The starting design was a 75-residue minibinder directed at a Cyclo-malto-dextrinase C-terminal domain-containing protein from Bacteroidaceae. Every structure and binding outcome described here was computed, and none was measured.

Target sequence, possibly a single domain of the protein: MEKKTVKYHIPQHGIYMYARTNSGKTELIVLNSTNTEQVVANKYYRMMTNDSKSGKELVSGKKIDLTRNMTVGARQSLIIEL

Starting binder: DLEELIELLKELGNLKPTDVEKHNDLFIKVGEKFEKEFGLDKELEISEDDENNALYVSVYDVDKGRYVRIRRFSQ

Computed backbone of the complex, before any changes:
């Protein structure tokens, strides 16, 4: 009885977000497609995080505080395990 | 064209995010089409229902505080 869901959202120009959930595990994927570092206010991305307060960014291994604004560097992509 | 967007989103979901070139090229293509169709600050949910061979597309309705189903596809 697994149900696959995908959520897609563009909180601001050049910032693409999608979340995919398999068997209760959710990955949030973020891309800044511009050449300029951008900050995404928490209220514009928090619907994507399923009320999680932190996530693990899989490339760096670092913890991301999901209660704060999110900084995404120029051309940076993030893979955040929730 | 919602059908095309949904097909691209299915392809995107099958790629590994660590395969950066392929994944992110598609990610951007989906985003450009999504922005053209829905604009910014819209959140779309796509759900598969294998029992009924169906795919549902919903948009978050801020005024109602819930997702509203806008389309059903038979698979």
């Amino acid at each position: 009885m697994e149900k696959k869901t995908v959520k897609y959202h563009i909180p601001q120009h050049g910032i693409y977000m999608y979340a995919r959930t398999n068997s209760g595990k959710t990955e949030l994927i973020v891309l800044n497609s511009t050449n300029t570092e951008q900050v995404v206010a928490n209220k514009y991305y928090r619907m994507m995080t399923n009320d999680s307060k932190s996530g693990k960014e899989l490339v760096s291994g670092k913890k991301i505080d999901l209660t704060r604004n999110m900084t995404v560097g120029a051309r940076q992509s993030l893979i955040i395990e929730l | 064209d919602l059908e095309e967007l949904i097909e691209l989103l299915k392809e995107l979901g099958n790629l590994k995010p660590t395969d950066v070139e392929k994944h992110n090229d598609l990610f951007i293509k989906v985003g450009e089409k999504f922005e053209k169709e829905f604009g910014l600050d819209k959140e779309l949910e796509i759900s598969e229902d294998d029992e009924n061979n169906a795919l549902y597309v919903s948009v978050y309705d801020v005024d109602k505080g819930r997702y509203v189903r806008i389309r059903r596809f038979s698979q």

The binder's first strand paired with a target strand: binder Asp41, Leu44, Ile46 and Glu48 made backbone hydrogen bonds with target Ile10, Tyr8, Val6 and Lys4, respectively. Alongside, two binder helices covered a largely hydrophobic face, where binder Phe27 sat among target Tyr8, Tyr16, Met17, Tyr18, Ile29 and Leu31.

## Mutant 1: Leu12Tyr

When Leu12Tyr was applied to the binder, predicted binding went down. Both side chains lay against target Tyr18 from the first helix, but binder His23 lost its hydrogen bond and packing with that residue. The larger ring may have disturbed their shared site.

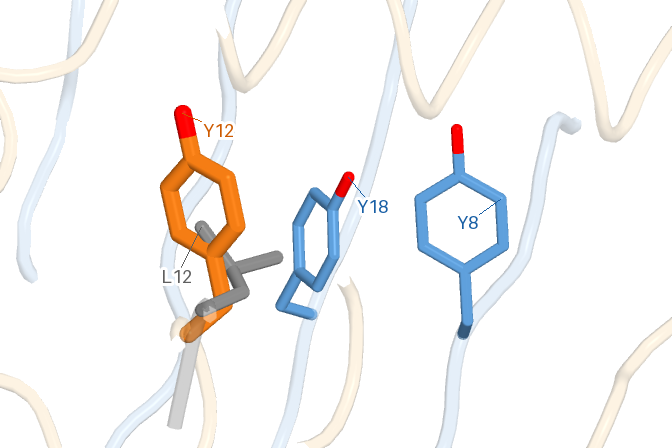
Leu12Tyr near target Tyr8 and Tyr18, with the old side chain gray, the new one orange and target residues blue. Dashes in these pictures mark polar contacts in a single prediction; the discussion ignores those that don't recur across predictions.

## Mutant 2: Phe27Trp

For modelled binding, Phe27Trp was largely inconsequential, and it was not kept. Tryptophan retained most of this second-helix position's contacts but lost target Tyr8 and Ile29. Binder Leu44 and Ile46 gained packing against Tyr8, perhaps compensating.

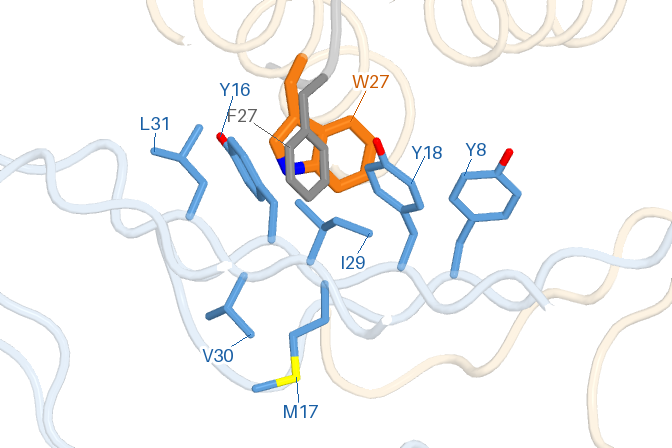
Phe27Trp among target Tyr8, Tyr16, Met17, Tyr18, Ile29 and Leu31.

## Mutant 3: Leu12Tyr + Glu43Phe

With Leu12Tyr + Glu43Phe, computed affinity decreased relative to the starting design. On the first strand, Phe43 still touched target His9, Met47 and Met48 but no longer Lys7. Binder His23 again lost its hydrogen bond to target Tyr18. Since Leu12Tyr was already unfavorable alone, the effect of Phe43 remained unclear.

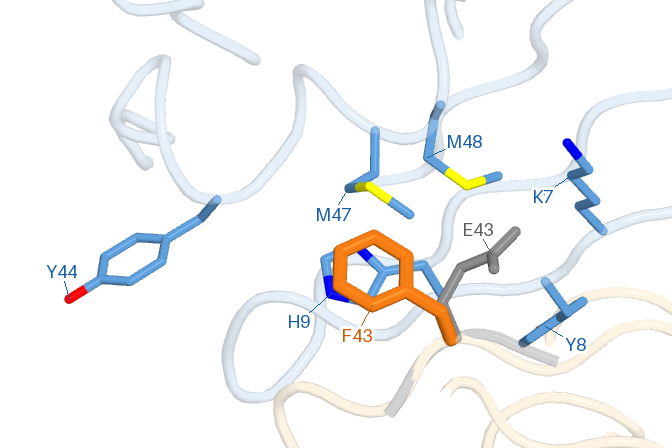
Glu43Phe near target Lys7, His9, Met47 and Met48.

## Mutant 4: Gly31Pro + Phe34Ser

Gly31Pro + Phe34Ser was expected to weaken the complex greatly. In the second helix, Gly31 had made a backbone hydrogen bond to target Tyr8, and Phe34 had covered target Tyr8 and Ile10. The mutant could not be placed reliably on the target. Proline tends to break helices and serine offers little hydrophobic surface, so either could have contributed.

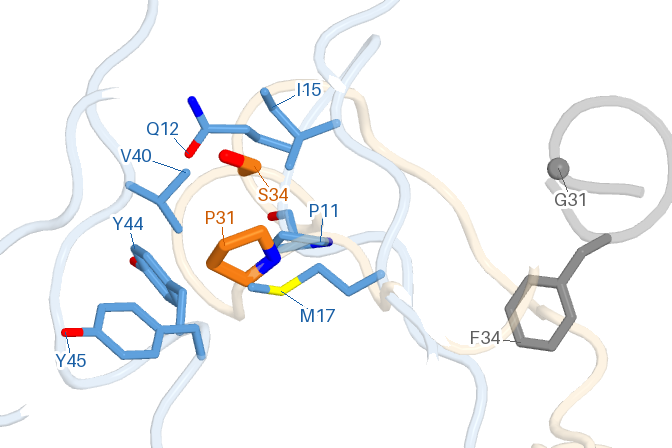
Gly31Pro + Phe34Ser laid onto the earlier design's pose, with target Pro11, Gln12, Ile15, Met17 and Tyr44 among the residues drawn.

## Mutant 5: Phe27Val

Per the model, binding after Phe27Val moved downward. Valine kept the backbone hydrogen bond to target Tyr8, but its side chain reached only target Tyr16 and Leu31. It was probably too short to span this broad patch.

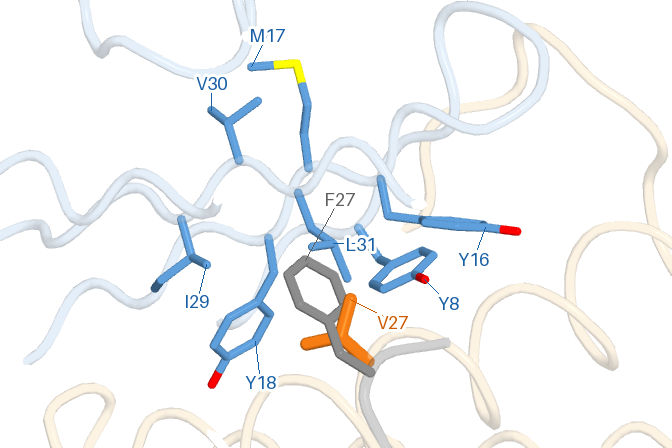
Phe27Val among target Tyr8, Tyr16, Met17, Tyr18, Ile29 and Leu31.

## Mutant 6: Phe27Met + Glu43Ile

After Phe27Met + Glu43Ile, predicted affinity was higher, and this became the best design so far. Met27 kept phenylalanine's contacts apart from the packing against target Tyr8, while Ile43 lay against target His9, Met47 and Met48. A flexible methionine may have fitted the hydrophobic face well, and isoleucine may have suited the target methionines better than a charged glutamate. Neither change was tested alone, and both were carried forward.

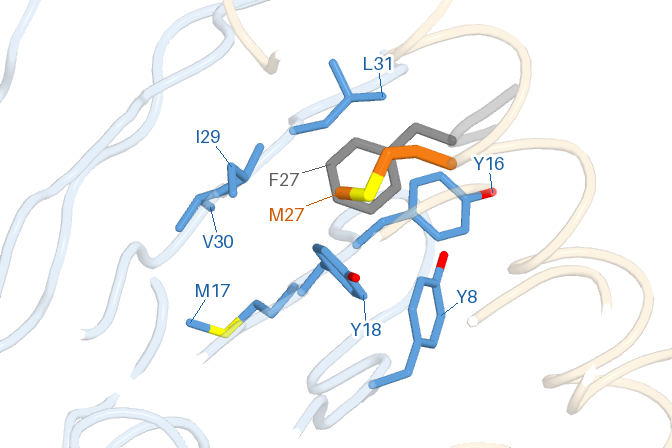
Phe27Met among target Tyr8, Tyr16, Met17, Tyr18, Ile29 and Leu31.

## Mutant 7: Leu40Ser

When Leu40Ser was introduced, modelled binding went down. From the loop before the first strand, leucine had nestled against target Ile10, Gln12 and His13, whereas serine only grazed target His9 and Ile10. The loss of nonpolar bulk was the likely cause.

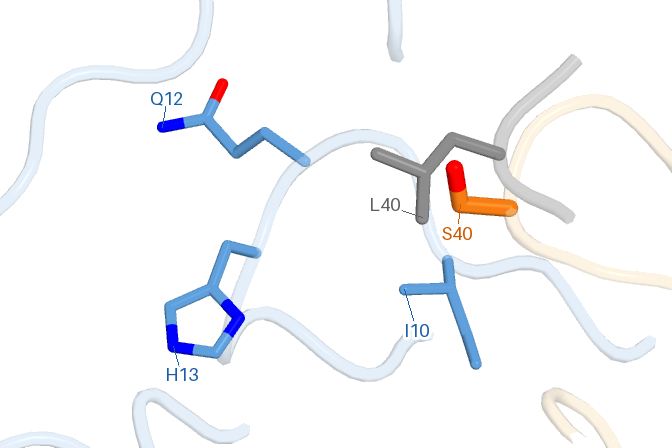
Leu40Ser beside target Ile10, Gln12 and His13.

## Mutant 8: Leu12Tyr + Ile46Glu

For predicted binding, Leu12Tyr + Ile46Glu was very harmful, and no dependable complex emerged. Binder Leu12 had touched target Tyr8 and Tyr18, while Ile46 had both paired with and rested against target Val6. Glutamate is charged and favors strands less than isoleucine, so it may have compounded the earlier cost of Tyr12.

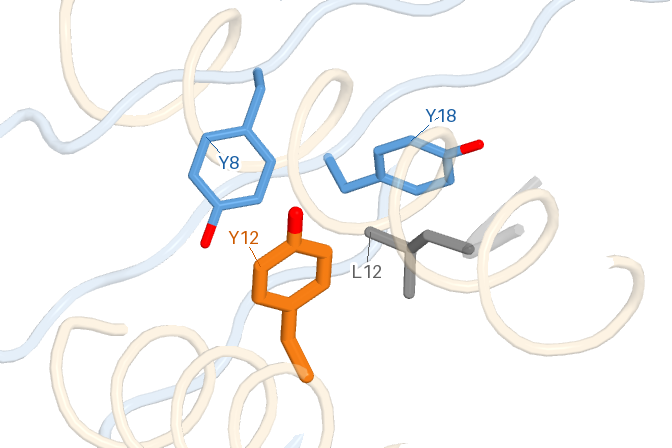
Leu12Tyr laid onto the earlier design's pose, near target Tyr8 and Tyr18.

## Mutant 9: Thr18Ser

With Thr18Ser, computed affinity roughly matched the best design so far, and the change was not kept. This loop threonine had only brushed target Ile79, and serine made no consistent contact. There was apparently little to lose here.

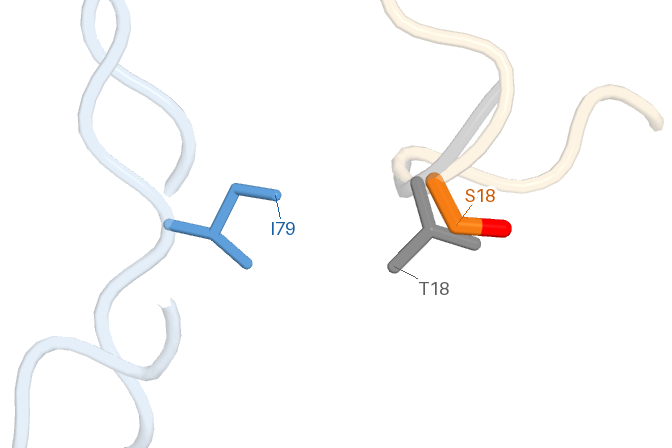
Thr18Ser near target Ile79.

## Mutant 10: Met27Trp + Glu45Leu

Met27Trp + Glu45Leu was expected to weaken the complex substantially. Trp27 lost target Ile29 and the backbone hydrogen bond to target Tyr8. On the first strand, Leu45 lost target Thr5 and stayed beside target Lys7, now without a complementary charge. Tryptophan had been tolerated in place of phenylalanine, so the drop could have reflected the loss of methionine, of glutamate or of both.

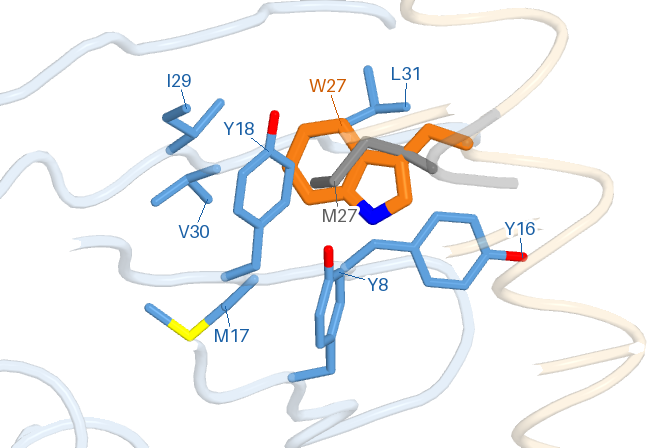
Met27Trp among target Tyr8, Tyr16, Met17, Tyr18, Ile29 and Leu31.

## Mutant 11: Met27Trp + Phe34Trp

Per the model, binding after Met27Trp + Phe34Trp moved sharply downward. Trp27 again gave up target Ile29 and the hydrogen bond to target Tyr8, but reached target Ile10. Trp34 kept target Tyr8 and Ile10 and added His9. Two bulky rings on one helix face may have crowded each other, although the contacts did not clearly explain so large a drop.

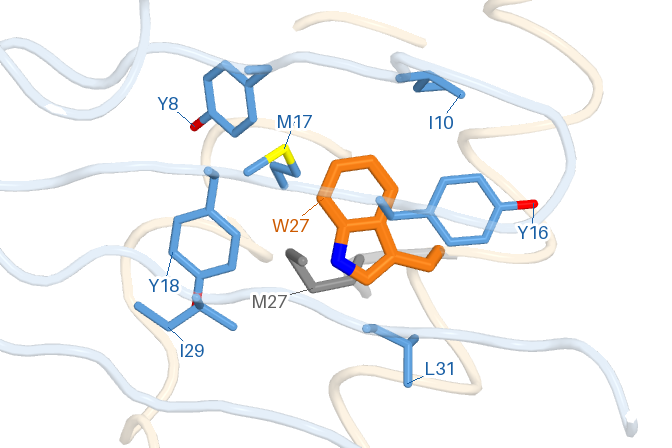
Met27Trp among target Tyr8, Ile10, Tyr16, Tyr18, Ile29 and Leu31.

## Mutant 12: Val30Arg + Tyr60Phe

After Val30Arg + Tyr60Phe, predicted affinity was lower. Binder Val30 in the second helix had rested on target Tyr8, and binder Tyr60 in the second strand on target Met47. Both replacements made only glancing contact, so looser packing at either site could have been responsible.

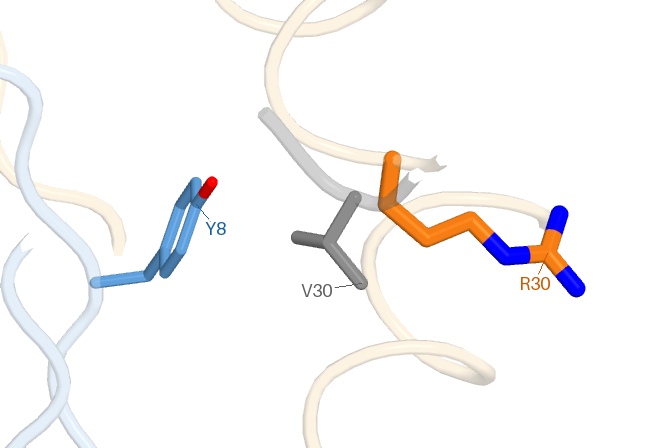
Binder Val30Arg beside target Tyr8.

## Mutant 13: Glu48Val

When Glu48Val was applied, computed binding went up, and the change was carried forward. The backbone pairing with target Lys4 persisted, and at the strand's other end binder Asp41 regained a backbone hydrogen bond to target Ile10 that had been lost in mutant 6. Valine favors strands and may have steadied the paired segment.

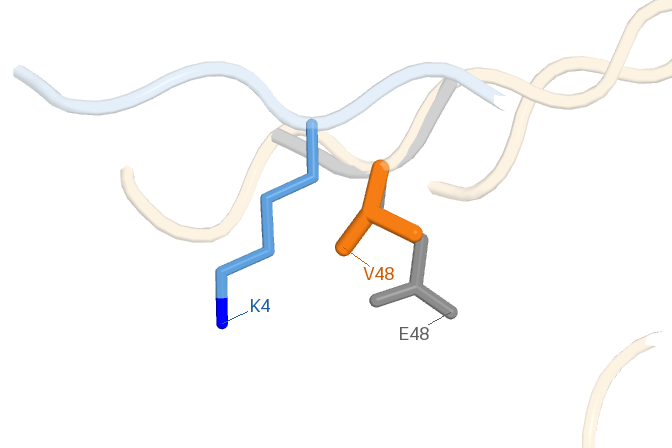
Glu48Val beside target Lys4.

## Mutant 14: Asp41Asn

For modelled binding, Asp41Asn was beneficial, and it joined the best design so far. Asparagine kept the strand pairing with target Ile10 and added packing against target Tyr44, while binder Leu40 gained contact with target His13. A neutral amide was plausibly easier to place against an aromatic ring than a carboxylate.

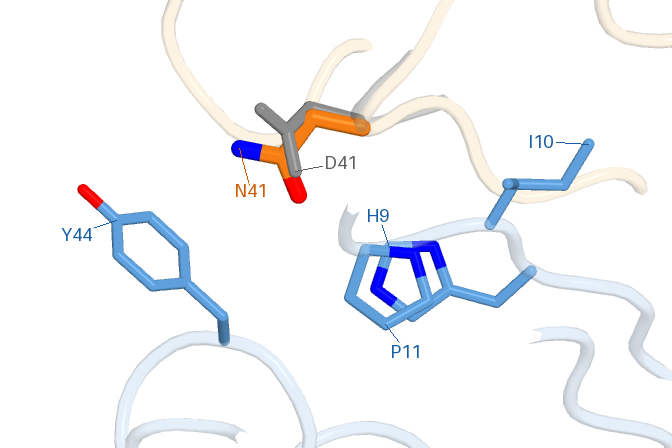
Asp41Asn near target His9, Ile10, Pro11 and Tyr44.

## Mutant 15: Met27Leu + Ile43Tyr

With Met27Leu + Ile43Tyr, predicted affinity decreased relative to the best design so far. Leu27 gained packing against target Tyr8 but lost Ile29. Tyr43 kept target His9 and Met47 but lost Lys7 and Met48. Either new shape may have fitted less well.

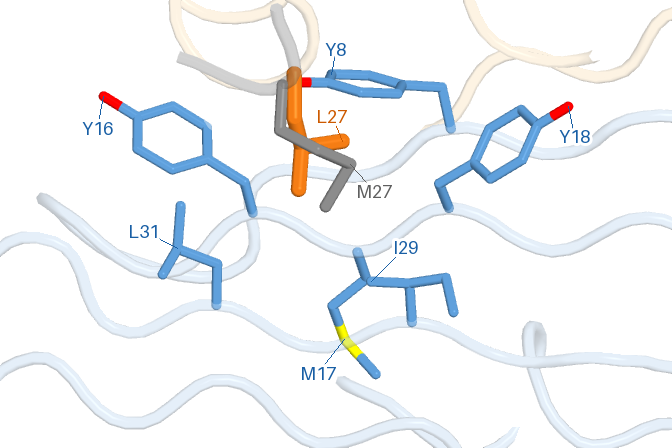
Met27Leu among target Tyr8, Tyr16, Tyr18, Ile29 and Leu31.

## Mutant 16: Gly13Ala + Val48Leu

Gly13Ala + Val48Leu was expected to weaken the complex. In the first helix, Ala13 kept its backbone hydrogen bond to target Arg20 and added one to Tyr18, while Leu48 added packing against target Lys4. These gains did not explain the outcome, though the backbone preferences of glycine or valine may have mattered.

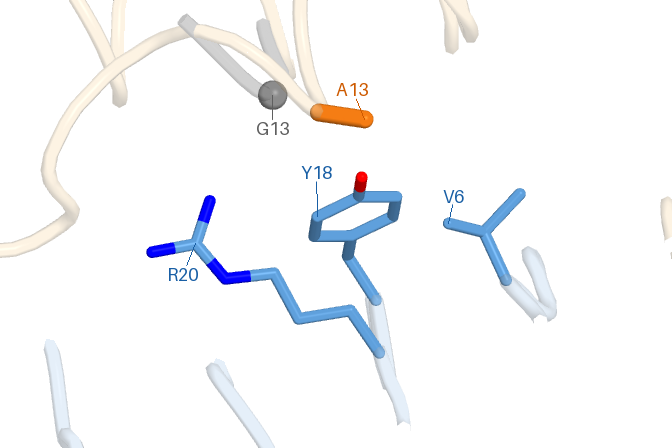
Gly13Ala near target Val6, Tyr18 and Arg20.

## The resulting design

The best design overall was mutant 14, carrying Phe27Met + Asp41Asn + Glu43Ile + Glu48Val. It was predicted to bind far better than the start, with a confidently modelled interface.

Final binder: DLEELIELLKELGNLKPTDVEKHNDLMIKVGEKFEKEFGLNKILEISVDDENNALYVSVYDVDKGRYVRIRRFSQ

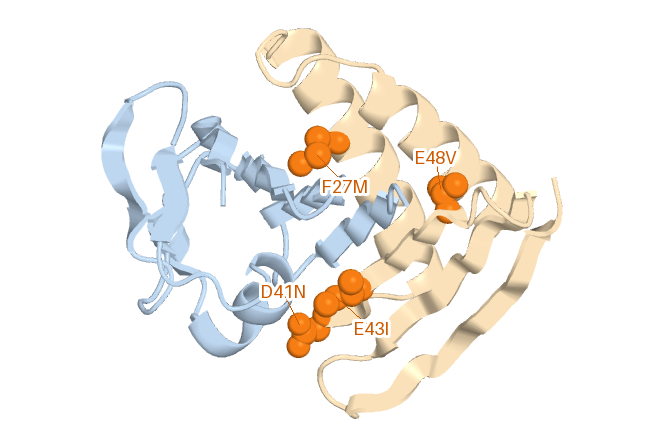
The whole final complex, with the target pale blue, the binder pale orange and side chains that differ from the start as orange spheres.

The predictions favored a binder that paired positions 41, 44, 46 and 48 with the target strand from Lys4 to Ile10. Along that binder strand they preferred neutral asparagine at 41, near target Tyr44, and strand-forming valine at 48. They also favored the combination of flexible methionine at 27, across target Tyr16, Tyr18, Ile29 and Leu31, with branched, nonpolar isoleucine at 43, against target Met47 and Met48. Leucine was worth keeping at binder positions 12 and 40, as were Gly13, Val30, Gly31, Phe34, Glu45, Ile46 and Tyr60 on the weaker evidence of paired changes.

The predictions argued against tyrosine at 12, a short side chain at 27 and a small polar one at 40. The largest predicted losses came from pairs of changes that included proline in the second helix, glutamate at 46 or tryptophan in place of Met27.